The target is a primase-like DNA-binding domain-containing protein from Staphylococcus.

Target sequence: INMDFKKFIIPQVSAKMLEEYKQDNDPVYDFKVVEFDTWNVDKVSQAIVYYRYKLFCENSGYRPLSERKFYKTFEQHLSKKWRKDRARYYSVSDLQNKVGYFEPTLLPNGEPRQSYIKVV

Starting antibody Fv (heavy chain H: and light chain L:, each numbered sequentially; residues without a prefix are the target's): VH: QVQLVQSGGGVVQPGRSLKLSCLASGYSLDNSWMNWVKQRPGRGLEWIGRIIFINGKTHYNQDFKDRFTISRDKSKNTLYLQMNSLRPEDTAVYYCARQIPLDRLDWGQGTLVTVSS VL: DIQMTQSPSTLSASVGDRVTITCKASENVLKLLSWYQQKPGKAPKLLIYGASNLQTGVPSRFSGSGSGTDFTLTISSLQPDDFATYYCGQFYGVTTTFGQGTKVEVK

This is the structural model for those sequences.
Amino acid sequence: INMDFKKFIIPQVSAKMLEEYKQDNDPVYDFKVVEFDTWNVDKVSQAIVYYRYKLFCENSGYRPLSERKFYKTFEQHLSKKWRKDRARYYSVSDLQNKVGYFEPTLLPNGEPRQSYIKVV
Amino acid sequence: QVQLVQSGGGVVQPGRSLKLSCLASGYSLDNSWMNWVKQRPGRGLEWIGRIIFINGKTHYNQDFKDRFTISRDKSKNTLYLQMNSLRPEDTAVYYCARQIPLDRLDWGQGTLVTVSS
Amino acid sequence: DIQMTQSPSTLSASVGDRVTITCKASENVLKLLSWYQQKPGKAPKLLIYGASNLQTGVPSRFSGSGSGTDFTLTISSLQPDDFATYYCGQFYGVTTTFGQGTKVEVK
Repeated sequence: INMDFKKFIIPQVSAKMLEEYKQDNDPVYDFKVVEFDTWNVDKVSQAIVYYRYKLFCENSGYRPLSERKFYKTFEQHLSKKWRKDRARYYSVSDLQNKVGYFEPTLLPNGEPRQSYIKVV
Repeated sequence: QVQLVQSGGGVVQPGRSLKLSCLASGYSLDNSWMNWVKQRPGRGLEWIGRIIFINGKTHYNQDFKDRFTISRDKSKNTLYLQMNSLRPEDTAVYYCARQIPLDRLDWGQGTLVTVSS
Repeated sequence: DIQMTQSPSTLSASVGDRVTITCKASENVLKLLSWYQQKPGKAPKLLIYGASNLQTGVPSRFSGSGSGTDFTLTISSLQPDDFATYYCGQFYGVTTTFGQGTKVEVK
């Protein structure tokens, strides 16, 4: 189960060693680093983030968390540069160009969607 | 400018081993998926496998799983392909490719491997 | 594994022709399909990603369409630079599969 427990016991566990342990055992963190952090967006719907996380898991061989568990875990990794609020979206293709493919029906035109919004 | 620079190819005898390298310059591979792709002379593209660079998790084309191993060295920003028990049909150009999620491949220049007596 | 069947295998065409290449997946791949161009002695070059998105720097005469299992690459007016071999690639799931290729050659 915990392949890195003995690494974690090693004296003088550094912040770097702890971060490497988290990476090995946290597919949500891996998704954030590999996808979310590269998206260069000012806002993104929670539903879109979860859709992309599920694709990441499928492409990486991970079993995805439920939607509720994902949001809770993912938000623990978000910096204070992000806040949650409702936002509206008017172009599926503009967002897809930045985050990749997602089902267009997840982003109804002009409808308020719970979102992660970048704090300036 | 981002570049994938490949090395390690050459002529080898059947039954021997060879390790190919793919070095990224201009950026870190830590948040990248990296692929190896084989192309025999006059033939199509054949996917070998993929590694998630940050955590080292791999997936393989079943046809290569027994003899080929993908690995990486984060400190050297380098991807590797270890090829064992080489056969004449392994004669090919081997490409490394950075995958930009989920379906965009950015290819290295390719490395020729020739397996011949 | 998801199999990709590309057709035709070879296509003879003249400059100015409209060229259509198809790719059929054995299973639903959503829009996780890309198109590559390859010339002899060179690495493949990305043309289209996400089934229909044109990669930066690729001429607008190239377009892609499709979703699910059936995909099409179209060259609206073939140019001399477009004689090459074309591949589709699917990226759904833990493996990647390429079509066998379509060679577009001078009529």

All structures and binding effects described here are computed, not measured.

The first step is L:Y49N, at a framework tyrosine that only grazes the target's Asn97. The predicted verdict is an equivalent binder. The shorter asparagine makes no lasting contact, and the tyrosine probably contributes too little here to be missed. The starting Fv remains the working design.

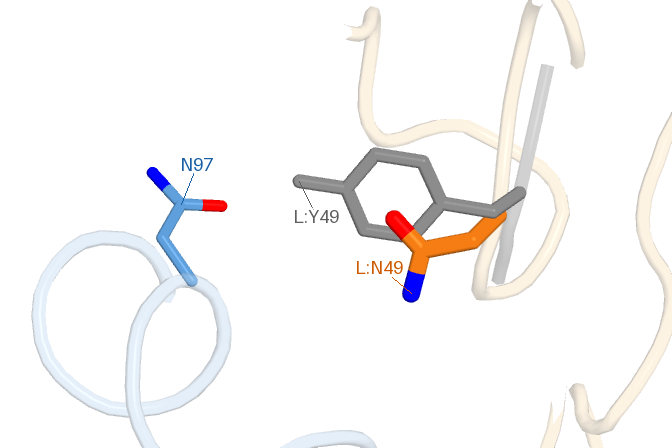
L:Y49N near Asn97, with the old side chain in gray, the new one in orange and target residues in blue. Each close-up shows one of several predicted models, with close polar atoms joined by dashes; the description keeps to bonds found in a majority of the models.

The next step combines H:I52V, H:P101A, H:L102F and L:Y92K. H:Ile52 brushes Ser60, H:Pro101 rests on Val34 and Glu35, H:Leu102 lies against Arg52, Leu55 and Asn59, and L:Tyr92 packs against and hydrogen-bonds to Glu58. Per the model, the set severely impairs recognition, and it is dropped. No reliable binding pose emerges, so neither contacts nor any one mutation can be cited as the cause.

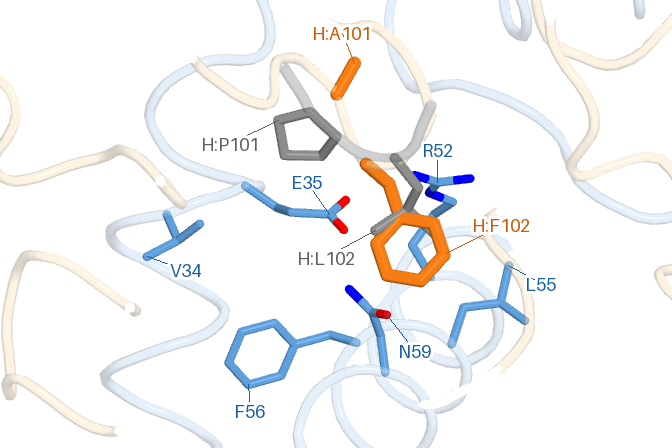
H:L102F and H:P101A with Val34, Glu35, Arg52, Leu55, Phe56 and Asn59.

H:L102R alone replaces the CDR-H3 leucine that sits against Arg52, Leu55 and Asn59. The variant is predicted to be a far worse binder and is discarded. Again the model cannot place the antibody with confidence. A long, positive side chain plausibly crowds this spot and is repelled by Arg52.

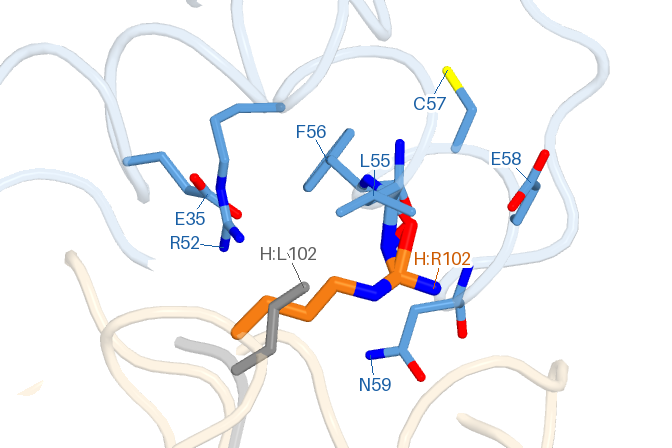
H:L102R with nearby Glu35, Arg52, Leu55, Phe56 and Asn59.

H:W33Y changes the CDR-H1 tryptophan lying on Val34, Phe56 and Asn59. With this mutation, the target is expected to be held more tightly, and the variant becomes the working design. The tyrosine keeps the packing on Val34 and Phe56 and can hydrogen-bond to Ser60, while H:Asn31 gains a hydrogen bond to the Val33 backbone. A smaller ring with a hydroxyl probably suits a hydrophobic patch with a polar rim.

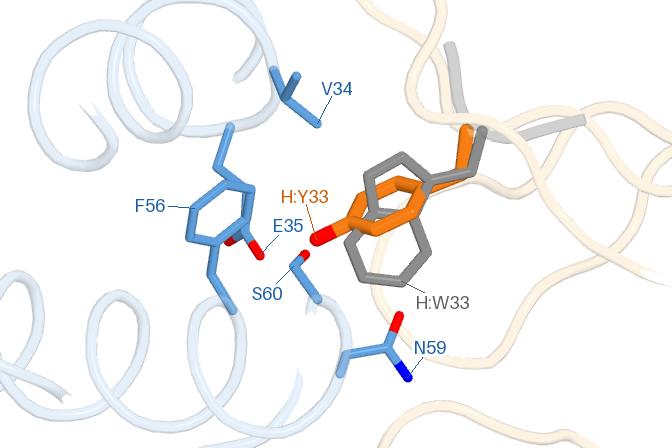
H:W33Y with Val34, Glu35, Phe56, Asn59 and Ser60.

H:L102N puts an amide in place of the leucine touching Arg52, Leu55 and Asn59. It is predicted to improve binding and is carried forward. The asparagine trades that packing for a hydrogen bond to Arg52. Elsewhere, L:Leu30 packs on Tyr101 and L:Tyr92 on Leu55, while L:Phe91 loses its backbone hydrogen bond to Asn59. Being uncharged and near leucine in size, asparagine can likely engage Arg52 without crowding it.

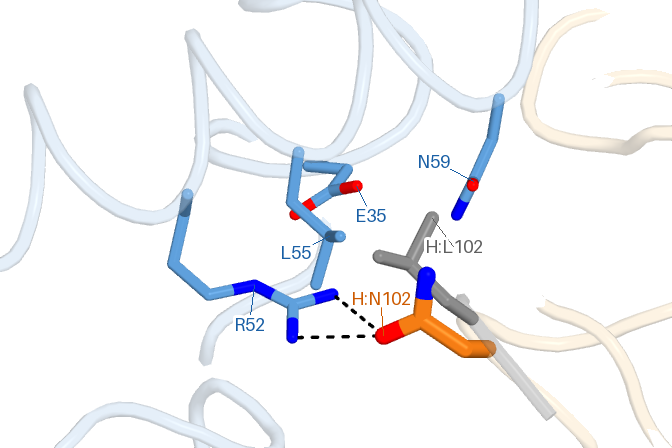
H:L102N with Glu35, Arg52, Leu55 and Asn59.

H:N55F, H:N102S, L:L30F and L:Y92R come together. Beforehand, H:Asn55 hydrogen-bonds to Asp30 and Tyr62, H:Asn102 bonds to Arg52, L:Leu30 rests on Tyr101, and L:Tyr92 contacts Leu55 and Glu58. The computed verdict is a greatly impaired binder, so the working design stands.

H:Phe55 spreads over Gln23, Asp30, Val33 and Val34, H:Ser102 still bonds to Arg52, and L:Arg92 forms a salt bridge with Glu58. L:Phe30 finds no stable partner, and H:Tyr33 loses its bond to Ser60. Covering the charged Asp30 with a ring that cannot hydrogen-bond may be costly, though this step does not isolate that effect.

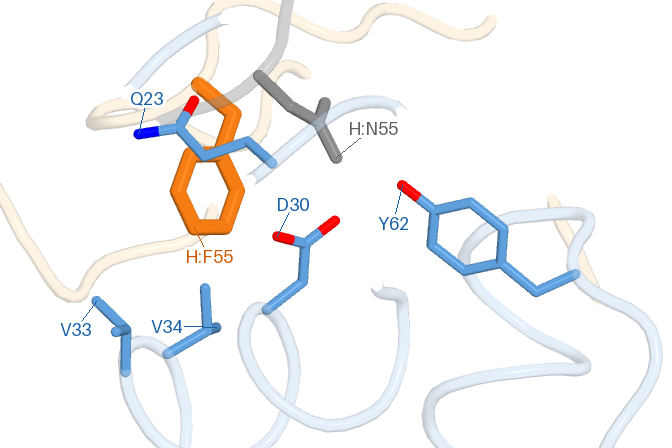
H:N55F with Gln23, Asp30, Val33, Val34 and Tyr62.

Another step joins H:Y33S, H:N55L, L:L32Y and L:Y92D. H:Tyr33 touches Val34, Phe56 and Ser60, H:Asn55 bonds to Asp30 and Tyr62, L:Leu32 lies on Leu55, and L:Tyr92 meets Leu55 and Glu58. According to the model, recognition suffers badly, and the set is not kept. There is no trustworthy pose to inspect. Losing the ring at H:33, losing the amide at H:55 and placing an acid near Glu58 are all possible causes.

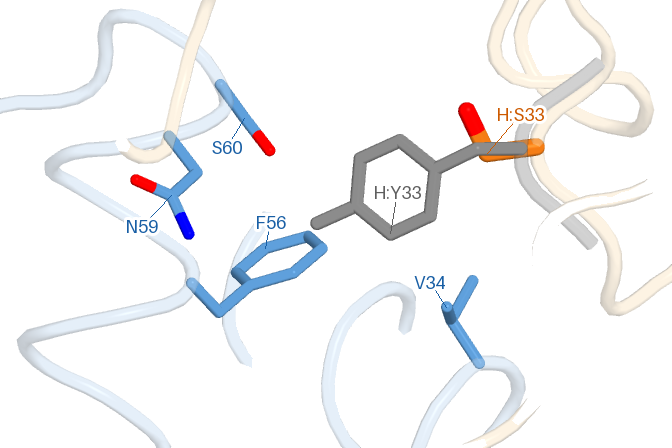
H:Y33S laid onto the working design's pose, with Val34, Phe56, Asn59 and Ser60.

H:N31Q, H:R50A, H:P101H and H:N102L are tried as a group. H:Asn31 bonds to the Val33 backbone and touches Thr38, H:Arg50 has no regular target contact, H:Pro101 rests on Glu35, and H:Asn102 bonds to Arg52. The result is predicted to be a better binder and becomes the working design.

H:Gln31 packs on Val33 and Thr38, and H:Ala50 stays clear of the target. H:His101 reaches Trp39 and Val99, hydrogen-bonds to the Lys98 backbone, and bonds to Arg52 through its own backbone. The restored H:Leu102 covers Leu55, Phe56 and Asn59. H:Tyr33 gains a bond to Asn59 and H:Ile52 settles on Asp30 and Phe56, while H:Asn55 loses its bond to Tyr62.

Unlike proline, histidine has a backbone NH and a polar ring. It may take over the engagement of Arg52 and leave H:102 free for hydrophobic packing, but the gain can only be credited to the whole group.

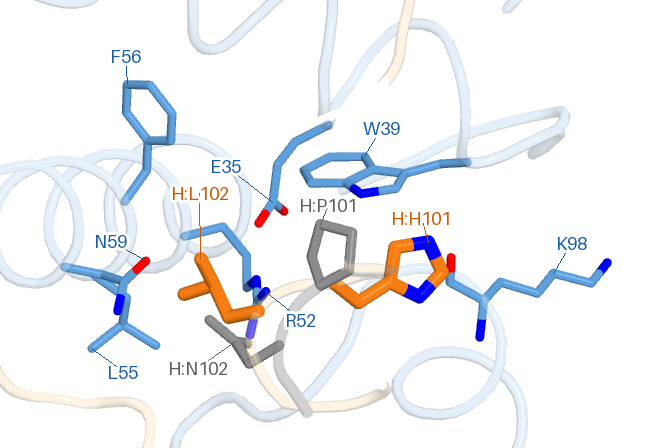
H:P101H and H:N102L with Glu35, Trp39, Arg52, Leu55, Phe56, Asn59 and Lys98.

L:F91E alters a CDR-L3 residue whose backbone hydrogen-bonds to Asn59. With it, the model expects the target to be held more weakly, and it is rejected. The backbone bond survives and some contacts appear elsewhere, including a bond from L:Tyr92 to Glu58, but H:Tyr33 loses Phe56, Asn59 and Ser60. The phenylalanine ring probably supports the neighboring heavy-chain residues in a way a charged side chain cannot.

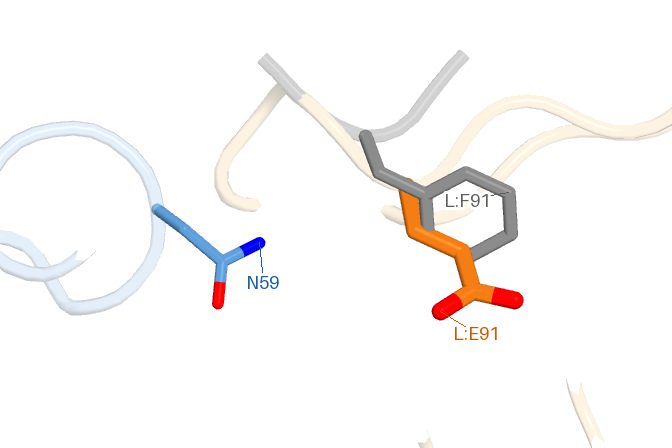
L:F91E beside Asn59.

L:N53T changes a CDR-L2 residue with no persistent target contact. It probably makes no difference to predicted binding and is not adopted. The threonine skims Asn97 and H:His101 gains a hydrogen bond to Thr38, while L:Tyr49 loses one to Asn97. These small shifts appear to balance.

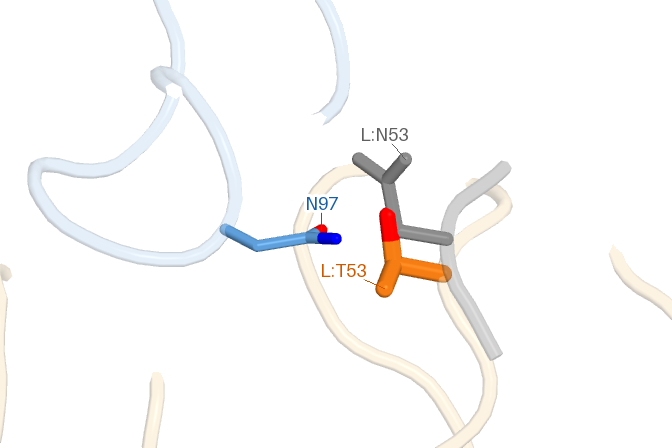
L:N53T beside Asn97.

H:K57R replaces a CDR-H2 lysine that bonds to the Asp24 backbone and forms a salt bridge with Asp30. The prediction is an equivalent binder, and the lysine stays. Arginine instead packs against and hydrogen-bonds to Tyr62, suggesting that this edge offers a long basic side chain alternative partners of similar value.

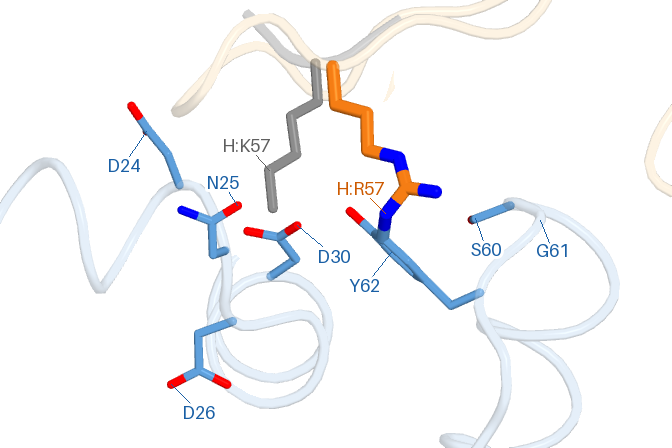
H:K57R with Asp24, Asp30, Ser60, Gly61 and Tyr62.

L:L30I modifies a CDR-L1 leucine in light contact with Tyr51, Leu55 and Tyr101. Per the model, recognition is about unchanged, and the mutation is left out. Isoleucine packs more definitely on Leu55 and Tyr101, but exchanging such similar side chains at the periphery seems to add little.

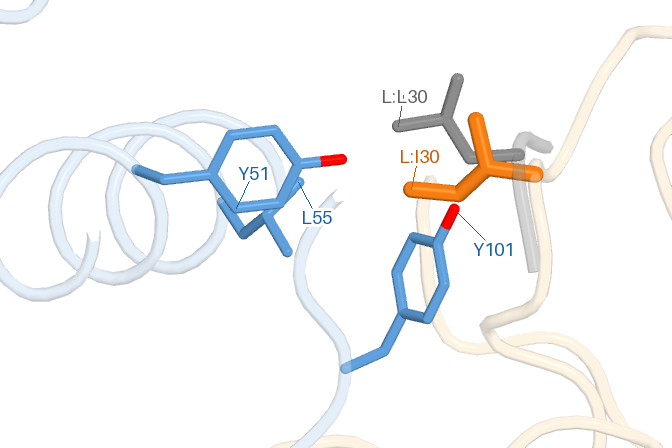
L:L30I with Tyr51, Leu55 and Tyr101.

L:L30I is then combined with L:Y49E, L:Y92K and L:G93S. L:Leu30 grazes Tyr51, Leu55 and Tyr101, L:Tyr49 bonds to Asn97, L:Tyr92 packs on Leu55 and Glu58, and the L:Gly93 backbone bonds to Asn59. The set is predicted to be neutral and is not carried forward.

L:Ile30 again packs on Leu55 and Tyr101, and L:Lys92 forms a salt bridge with Glu58. L:Glu49 has no stable contact, L:Ser93 only brushes Glu58 and Asn59, and H:Arg104 loses its bond to the Asn97 backbone. The new packing and charge pair may offset the lost hydrogen bonds.

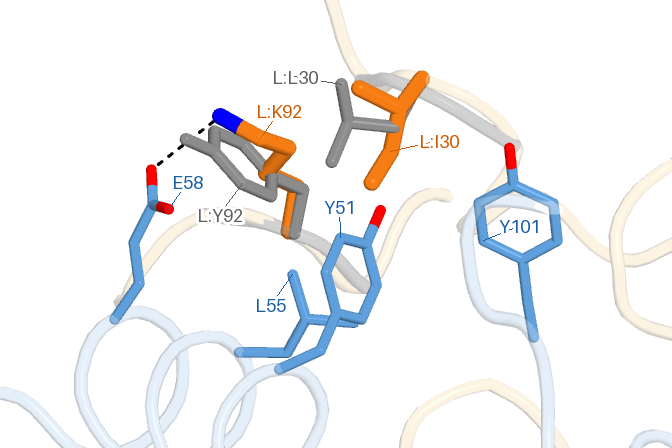
L:Y92K and L:L30I with Tyr51, Leu55, Glu58 and Tyr101.

H:Y33L, H:L102S, L:Y49Q and L:Y92E are applied together. H:Tyr33 contacts Val34, Phe56, Asn59 and Ser60, H:Leu102 covers Leu55, Phe56 and Asn59, L:Tyr49 bonds to Asn97, and L:Tyr92 lies on Leu55 and Glu58. The target is expected to be held far more weakly, and the working design is retained. No dependable pose results. Reduced packing around Phe56 and repulsion from Glu58 are plausible causes that cannot be separated.

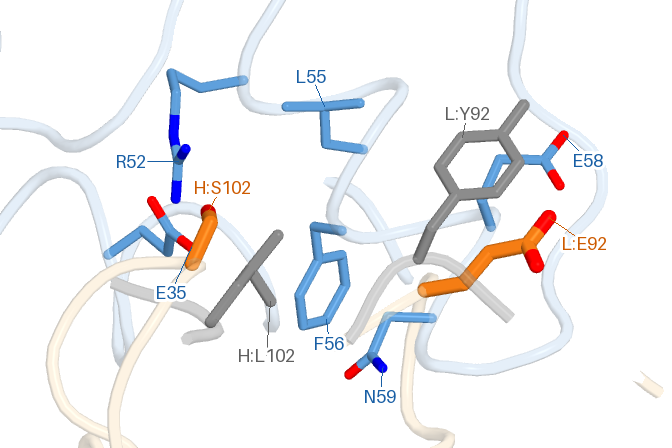
H:L102S and L:Y92E laid onto the working design's pose, with Glu35, Arg52, Leu55, Phe56, Glu58 and Asn59.

The best design overall carries H:N31Q, H:W33Y, H:R50A and H:P101H, with H:102 back at leucine. It is predicted to bind far better than the start, with a confidently modelled interface.

Final sequence: VH: QVQLVQSGGGVVQPGRSLKLSCLASGYSLDQSYMNWVKQRPGRGLEWIGAIIFINGKTHYNQDFKDRFTISRDKSKNTLYLQMNSLRPEDTAVYYCARQIHLDRLDWGQGTLVTVSS VL: DIQMTQSPSTLSASVGDRVTITCKASENVLKLLSWYQQKPGKAPKLLIYGASNLQTGVPSRFSGSGSGTDFTLTISSLQPDDFATYYCGQFYGVTTTFGQGTKVEVK

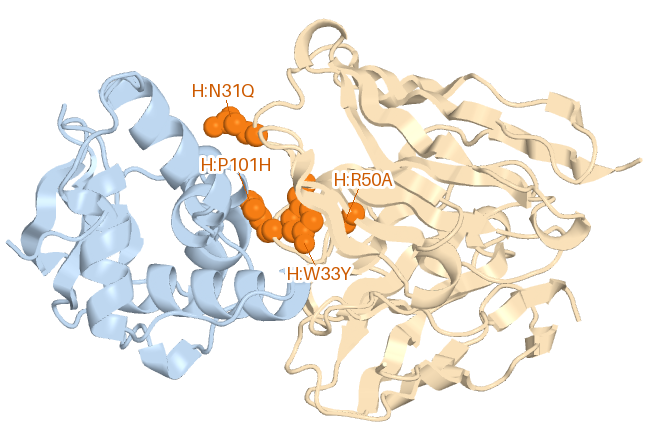
The final complex, with the target in pale blue, the binder in pale orange and side chains that differ from the start as orange spheres.

The predictions favor a binder that covers the target's Val34, Leu55 and Phe56 while hydrogen-bonding to Asn59 and Arg52. H:33 does best as tyrosine. H:102 suits a medium-sized, uncharged residue: asparagine alongside H:Pro101, or leucine in the design where H:His101 reaches Arg52, Trp39 and Lys98. Around this core, the models favor a hydrogen-bond donor at H:55 and a basic residue at H:57 near Asp30, phenylalanine at L:91, and tyrosine or possibly lysine at L:92 facing Glu58. The substitutions at L:30, L:49 and L:53 make little predicted difference when tried alone.

The clearest changes to avoid are arginine at H:102 and glutamate at L:91. Non-aromatic residues at H:33, hydrophobic ones at H:55, serine or phenylalanine at H:102, and acids or arginine at L:92 appear only in poorly predicted combinations, so the evidence against each is weaker.